# A nanobody against a helix and strand of an ABM domain

The surface this nanobody covers, on an ABM domain-containing protein from Alphaproteobacteria, consists of a helix, a short loop and the β-strand that follows. It offers charged and polar groups along the helix, nonpolar side chains between helix and strand, and backbone available for hydrogen bonding. All structures and effects on binding described here are computed predictions, not laboratory measurements.

Target sequence: MITRYAIFEGEISDDQRHNFEAAVLQRLLPAVRKLPGLNSAAVSFARRRDPGAPGIVMFLVTTYPDLASVDVATQAPQRKAAQQVTDAIFAEFATCTIHHHVTETRELRR

Starting nanobody: QVQLVESGGGSVQAGGSLRLSCAASGSKYPPKLMAWFRQAPGKGREGVAVIHGGAYYADAVKGRFTISQDNAKNTLYLQMNSLKPEDTAMYYCAARFYVYSGEDLFSEDSYNYWGQGTQVTVSS

Backbone model:
Amino acid sequence: MITRYAIFEGEISDDQRHNFEAAVLQRLLPAVRKLPGLNSAAVSFARRRDPGAPGIVMFLVTTYPDLASVDVATQAPQRKAAQQVTDAIFAEFATCTIHHHVTETRELRR
Amino acid sequence: QVQLVESGGGSVQAGGSLRLSCAASGSKYPPKLMAWFRQAPGKGREGVAVIHGGAYYADAVKGRFTISQDNAKNTLYLQMNSLKPEDTAMYYCAARFYVYSGEDLFSEDSYNYWGQGTQVTVSS
Repeated sequence: MITRYAIFEGEISDDQRHNFEAAVLQRLLPAVRKLPGLNSAAVSFARRRDPGAPGIVMFLVTTYPDLASVDVATQAPQRKAAQQVTDAIFAEFATCTIHHHVTETRELRR
Repeated sequence: QVQLVESGGGSVQAGGSLRLSCAASGSKYPPKLMAWFRQAPGKGREGVAVIHGGAYYADAVKGRFTISQDNAKNTLYLQMNSLKPEDTAMYYCAARFYVYSGEDLFSEDSYNYWGQGTQVTVSS
């Protein structure tokens, strides 16, 4: 299983956090779900971090059957639509740097 | 809603100078990435200068053009000195509120917000 992490490093003021998270769930996540080739999409919002850890506000996590499916999704016109939603959200709440990591996920089942 | 409005274009003779301005409005936070692009007749839109932590320039304009920003006025500038006929183009302001690490900042695909453009004409 291939997992792509979009890691959003930046800051959001505490009084805007609820509105930001609502915008991500109501606007960004649906736009991401329209990407071709993906198995799933989820978002993880930061709650705690170790002292000195990078200021990551959220992880957008997508899964794919293989690396070729990642290329299909990232080259599709639906990715531009998702990027435009991201721009609109961050224009209102904060700026960030996004880091992408494409990983191979292996699980130990129980 | 985010809007970018360019101004300061016009006609000058070769060797002359112009200063372009881009007023940004409709956002609570400044863009993470701002740039000037240009499009000559019959050509694609090309990156000219970018602000992202520092100033970066296309080779064709290095040493002649200076990009700068006034956050208090929410305005981006392009000072264009020693203008050449080859600089004749429609000049566009572009912005985005996030960046990818390692992306090509001079690609028009890196930007989602665009102004209407301002014409610069340099006669020989």

Numbering is sequential along each chain and follows no antibody scheme. At the start, the binder's CDR3 spans the site: F97 and Y98 lie against the target helix, V99 and S101 pair with the backbone of target I98, and N112 hydrogen-bonds to target K80 and D87. CDR1 covers target A91 through C96. Each candidate is made from the best design so far, the incumbent, and compared with it.

## R96N

R96N scores above the starting design and becomes the incumbent. The CDR3 arginine rests against target D87, whereas asparagine only grazes it, and binder N112 loses its contact with target Q84. Those losses do not explain a gain, though a shorter side chain may be easier to accommodate here.

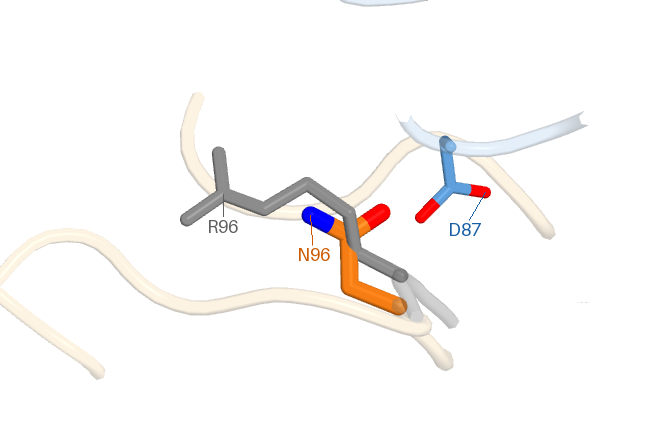
R96N beside target D87, with the old side chain in gray, the new one in orange and the target in blue. Here and below, any dashes link polar atoms that lie close in one sampled model; the text follows the consensus of the predictions, so the two can differ.

## Y98D

Y98D comes out far behind in the prediction and is dropped. The tyrosine hydrogen-bonds to the backbone of target Q83 and lies across target T86, D87, C96 and I98; with aspartate, the nanobody cannot be placed reliably. A carboxylate probably suits neither this partly nonpolar patch nor the like charge on target D87.

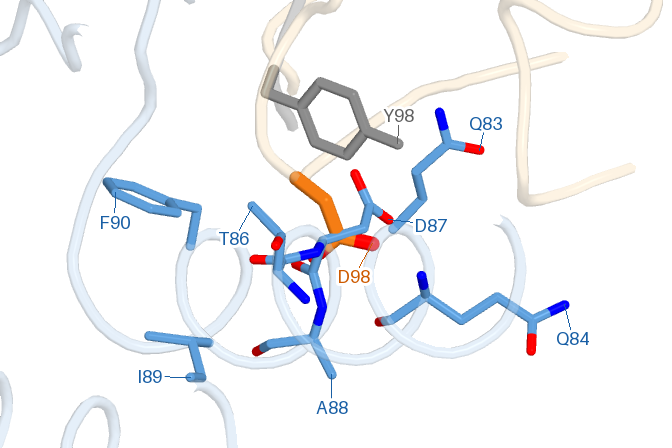
Y98D laid onto the earlier design's pose, near target Q83, T86, D87 and F90.

## S27T/Y98I/S101G/Y113H

The candidate S27T/Y98I/S101G/Y113H scores far below the incumbent, which stays. No dependable binding mode emerges. Besides replacing the tyrosine at binder position 98, it alters S101, which pairs with the target strand, Y113, which hydrogen-bonds to target D87, and the peripheral S27. The loss cannot be assigned to any one substitution.

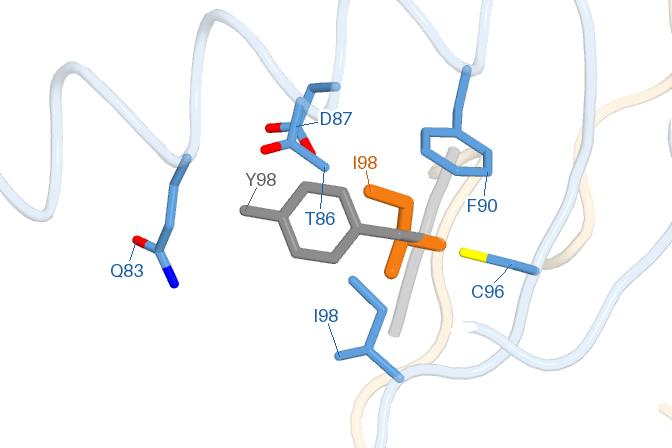
The Y98I substitution among target T86, D87, F90, C96 and I98.

## N96T/F97W/Y100I/F106L

With N96T/F97W/Y100I/F106L, the modelled interaction gets much stronger, and the whole set is carried forward. Binder T96 makes a hydrogen bond to target D87 that asparagine lacked. W97 keeps the phenylalanine's contacts with target F90 and A91 and also meets D87, while its backbone bonds to target D87 and C96, linking helix and strand.

Binder I100 still touches target H100 but gives up the tyrosine's contacts with target Q83 and I98. Position 106 has no consistent target contact with either residue. Elsewhere, binder Y29 regains a backbone bond to target A91, and N112 again meets target Q84. Positions 96 and 97 look like the source of the gain, but neither is tested alone.

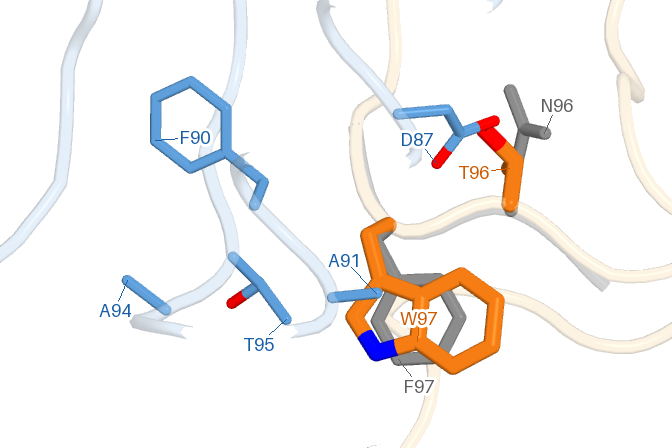
F97W and N96T with target D87, F90, A91, A94 and T95.

## Y29R/I100M

Y29R/I100M falls far behind in the prediction and is not kept. In the incumbent, Y29 of CDR1 lies along target F93, A94 and T95, and I100 of CDR3 touches target H100. The candidate has no trustworthy placement, so the trouble could lie at either end of the interface.

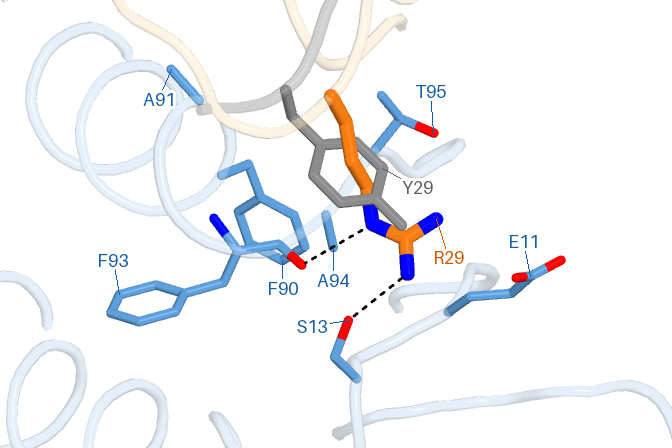
Y29R near target E11, S13, F93, A94 and T95.

## S27G

S27G scores about level with the incumbent, so serine stays. Its contact with target A91 dwindles to a slight touch with glycine, suggesting that this CDR1 side chain contributes little.

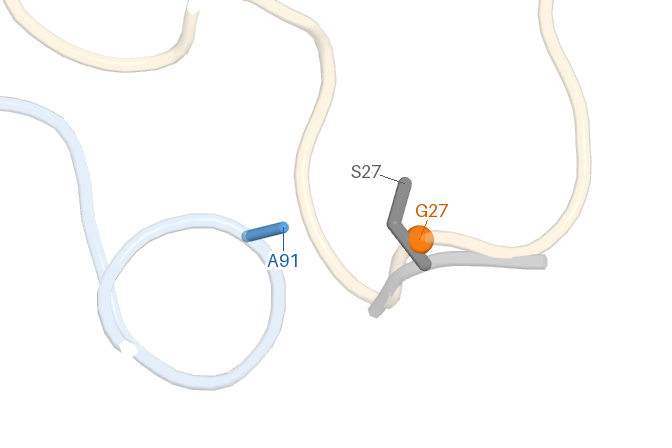
S27G next to target A91.

## N112Q

N112Q makes the modelled interaction much weaker and is discarded. The asparagine hydrogen-bonds to target K80 and D87 and sits against Q84, while the glutamine variant has no well-defined position on the target. Since the amide is preserved, the likely problem is reach: an extra methylene may carry it past its partners.

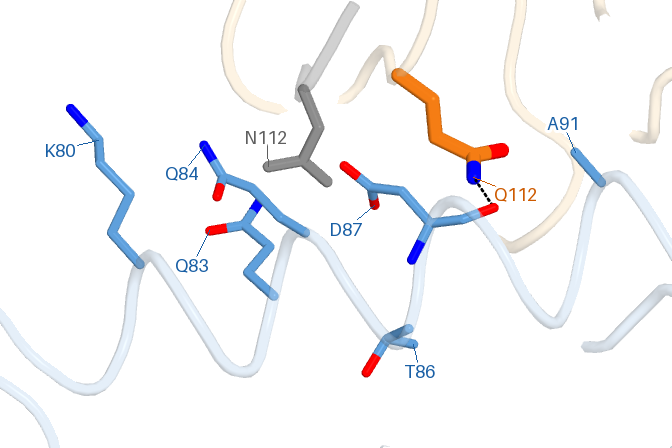
N112Q facing target K80, Q83, Q84 and D87.

## W97F/Y98D

The pair W97F/Y98D scores far below the incumbent and is set aside. It shrinks the ring lying on target F90 and A91 and again brings a negative charge near target D87, and the complex becomes uncertain. Y98D alone had this effect earlier, so it is the likelier cause.

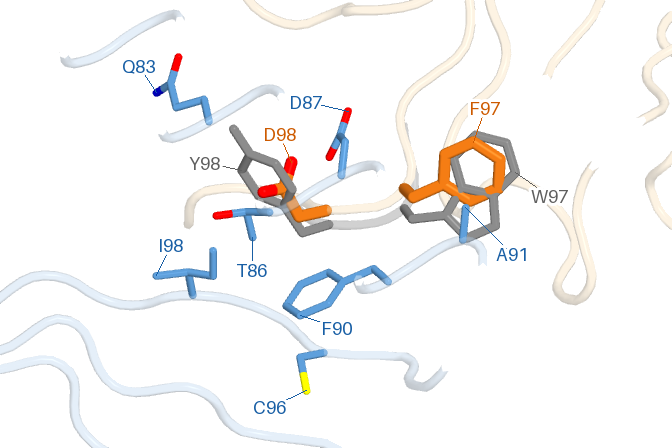
Y98D and W97F with target T86, D87, F90, A91 and C96.

## K32Q/T96K

For K32Q/T96K, the prediction is much poorer, and the incumbent holds. Binder Q32 retains the contact with target T95 and adds a hydrogen bond to the backbone of target C96. Binder K96, however, loses the threonine's bond to target D87 and hardly meets it, despite the opposite charge. Binder W97 and Y98 also lose their contacts with target C96. A long side chain at 96 may disturb this stretch of CDR3, although K32Q could share the blame.

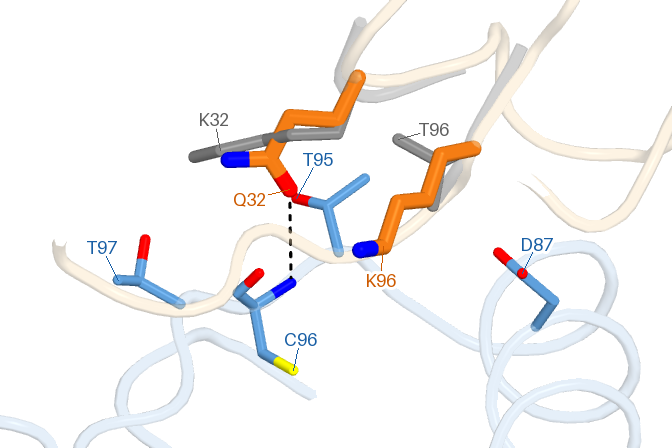
K32Q and T96K with target D87, T95, C96 and T97.

## S27R/T96M/Y98P/Y113L

S27R/T96M/Y98P/Y113L ends up far behind in the prediction, and none of it is retained. There is no reliable complex to inspect. Methionine cannot reproduce the threonine hydroxyl's bond to target D87, and proline constrains the backbone just where CDR3 approaches the target strand. Either could matter, as could the changes at binder positions 27 and 113.

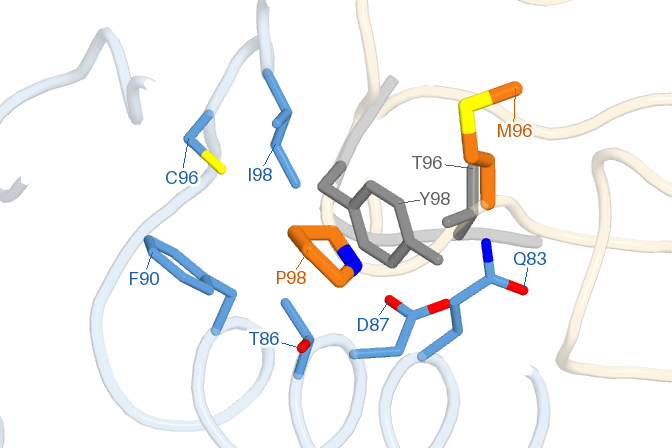
Y98P and T96M laid onto the earlier design's pose, near target D87, F90, C96 and I98.

## Y111L

Y111L scores below the incumbent, and tyrosine is kept. Both side chains only brush target K80, so the contacts do not account for the difference. The ring might instead support the shape of CDR3.

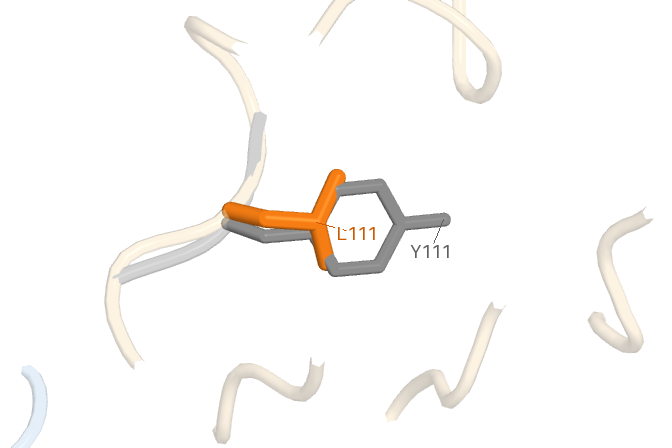
Y111L, with no target residue close enough to be drawn.

## Y98M/N112H

Y98M/N112H leaves the modelled interaction about unchanged and is not adopted. Methionine covers most of the tyrosine's patch, touching target Q83, T86, D87 and I98. Histidine keeps the hydrogen bond to target D87 but not the one to K80, which now forms a salt bridge with binder D109. An aromatic ring at binder position 98 seems dispensable, though the two substitutions could be offsetting each other.

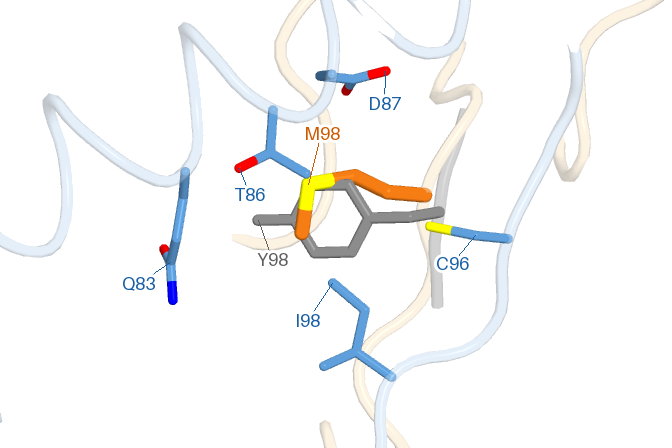
Y98M among target Q83, T86, D87, C96 and I98.

## K32L/W97F

With K32L/W97F, the candidate scores far below the incumbent and is dropped. Yet leucine still touches target T95, and phenylalanine keeps the tryptophan's partners. Binder Y29 loses its backbone bond to target A91 and gains contact with E92, but little here explains so large a fall. The broader indole surface or the lysine's charge may matter.

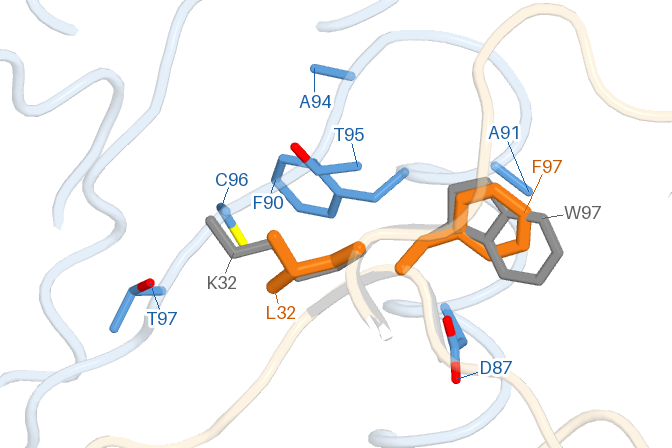
W97F and K32L with target D87, F90, A91, T95 and C96.

## T96K/Y98R

The modelled interaction gets much weaker with T96K/Y98R, so the incumbent remains. Positive charges near target D87 might look complementary, but the nanobody finds no convincing orientation. Plausibly they cannot replace the short hydrogen bond from binder T96 and the nonpolar surface that Y98 presents to target C96 and I98.

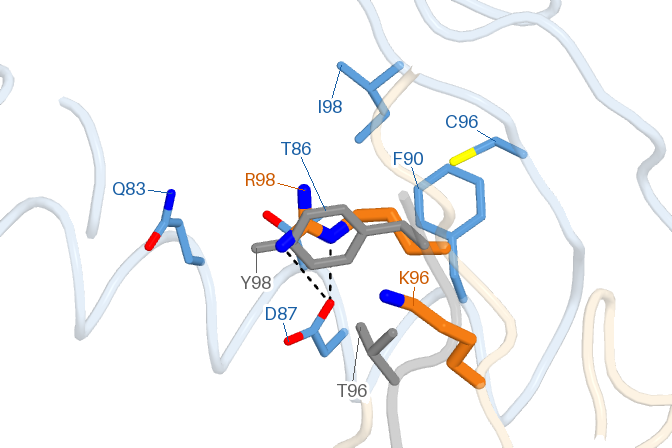
Y98R and T96K near target T86, D87, F90, C96 and I98.

## Y98I

On its own, Y98I comes out ahead in the prediction and becomes the incumbent. Isoleucine keeps contact with target T86, D87, C96 and I98 and exchanges Q83 for F90. A compact, branched hydrophobe appears to fit well between helix and strand. Nearby, binder W97 trades its nonbonded contact with target D87 for one with T95, and the bond to the backbone of target A91 passes from binder Y29 to S27.

The same substitution was part of S27T/Y98I/S101G/Y113H. That poor result presumably reflects its companions or the earlier CDR3 sequence.

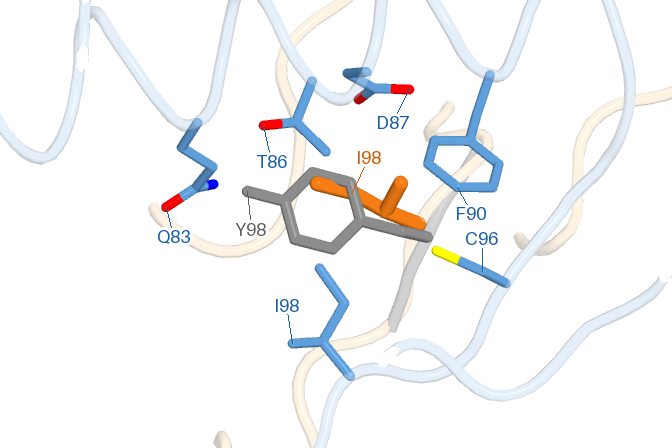
Y98I with target Q83, T86, D87, F90, C96 and I98.

## Y29E/N112S

Y29E/N112S scores above the incumbent and replaces it. Glutamate touches only target A94, giving up the tyrosine's hydrogen bond to target Q16 and its contacts with E92 and F93. Serine preserves the hydrogen bond to target D87 and the contact with Q84, but releases K80. That target lysine now forms a salt bridge with binder D109 in place of a backbone hydrogen bond. The new charge pair may help, although it also appeared with Y98M/N112H without a net gain, and neither substitution can be credited separately.

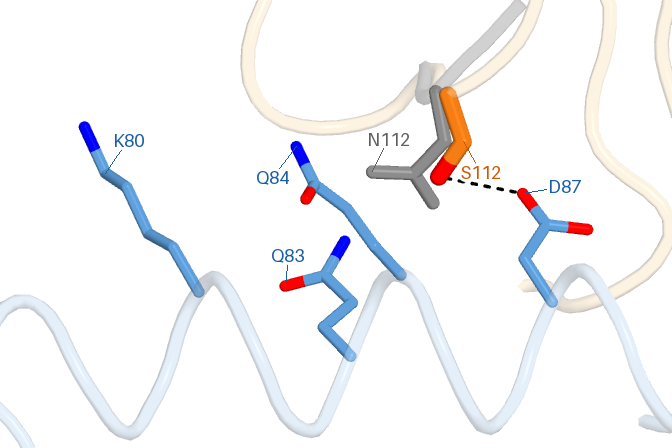
N112S facing target K80, Q83, Q84 and D87.

## S112R

S112R lands far behind in the prediction, so serine stays. Arginine replaces the hydrogen bond to target D87 with a salt bridge and still meets Q84, while the backbone of binder D109 loses its bond to target Q83. As with glutamine, a long, flexible side chain may unsettle the loop against the helix, outweighing the favorable charge.

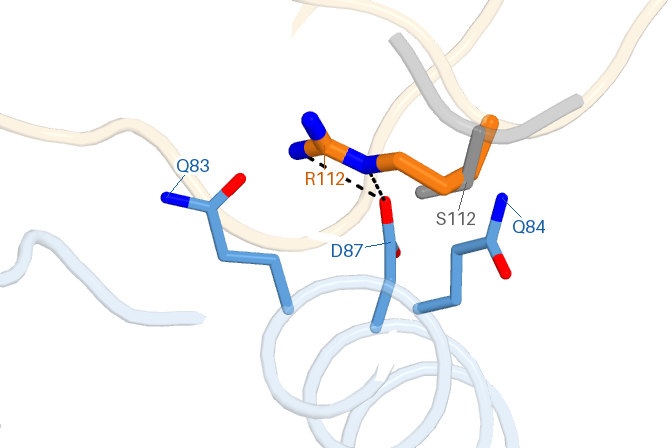
S112R beside target Q83, Q84 and D87.

## Y29E/R96T/F97W/Y98I/Y100I/F106L/N112S

The best design overall carries these substitutions relative to the start. It scores far above the starting nanobody, and its interface is predicted with confidence.

Final sequence: QVQLVESGGGSVQAGGSLRLSCAASGSKEPPKLMAWFRQAPGKGREGVAVIHGGAYYADAVKGRFTISQDNAKNTLYLQMNSLKPEDTAMYYCAATWIVISGEDLLSEDSYSYWGQGTQVTVSS

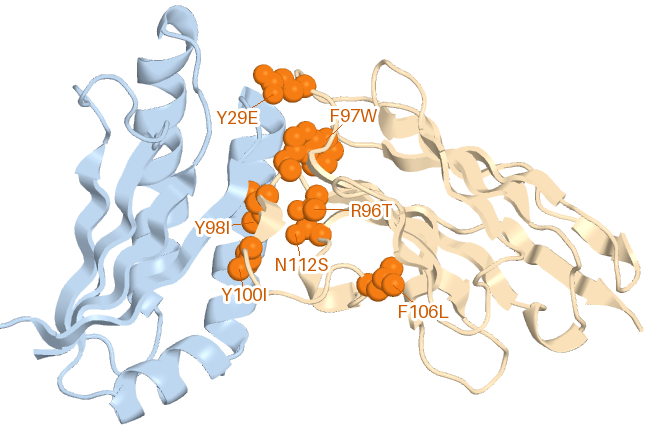
The final complex, with the target in pale blue, the binder in pale orange and side chains that differ from the start as orange spheres.

## What this target wants from a binder

The predictions favor a CDR3 that holds helix and strand together. Its nonpolar core is a large aromatic at binder position 97, lying on target F90 and A91, and a hydrophobe at 98, where isoleucine does better than tyrosine and methionine appears tolerated. Binder V99 and S101 pair with the target strand through their backbones, with I100 against target Q83 and I98.

Around target D87, they favor short, neutral hydrogen-bond donors: threonine at binder position 96 and serine at 112. Binder D109 supplies an acidic partner for target K80. CDR1 covers the edge of the site, where the S27 side chain seems optional. Binder K32 is worth retaining, although it was only replaced alongside other residues, and so is Y111, despite its scant target contact.

The predictions argue most directly against aspartate at binder position 98 and glutamine or arginine at 112. Candidates with proline or arginine at 98, lysine or methionine at 96, or a return to phenylalanine at 97 also fare poorly, though always in combination. Near target D87, a compact fit appears to count for more than an opposite charge on a long side chain.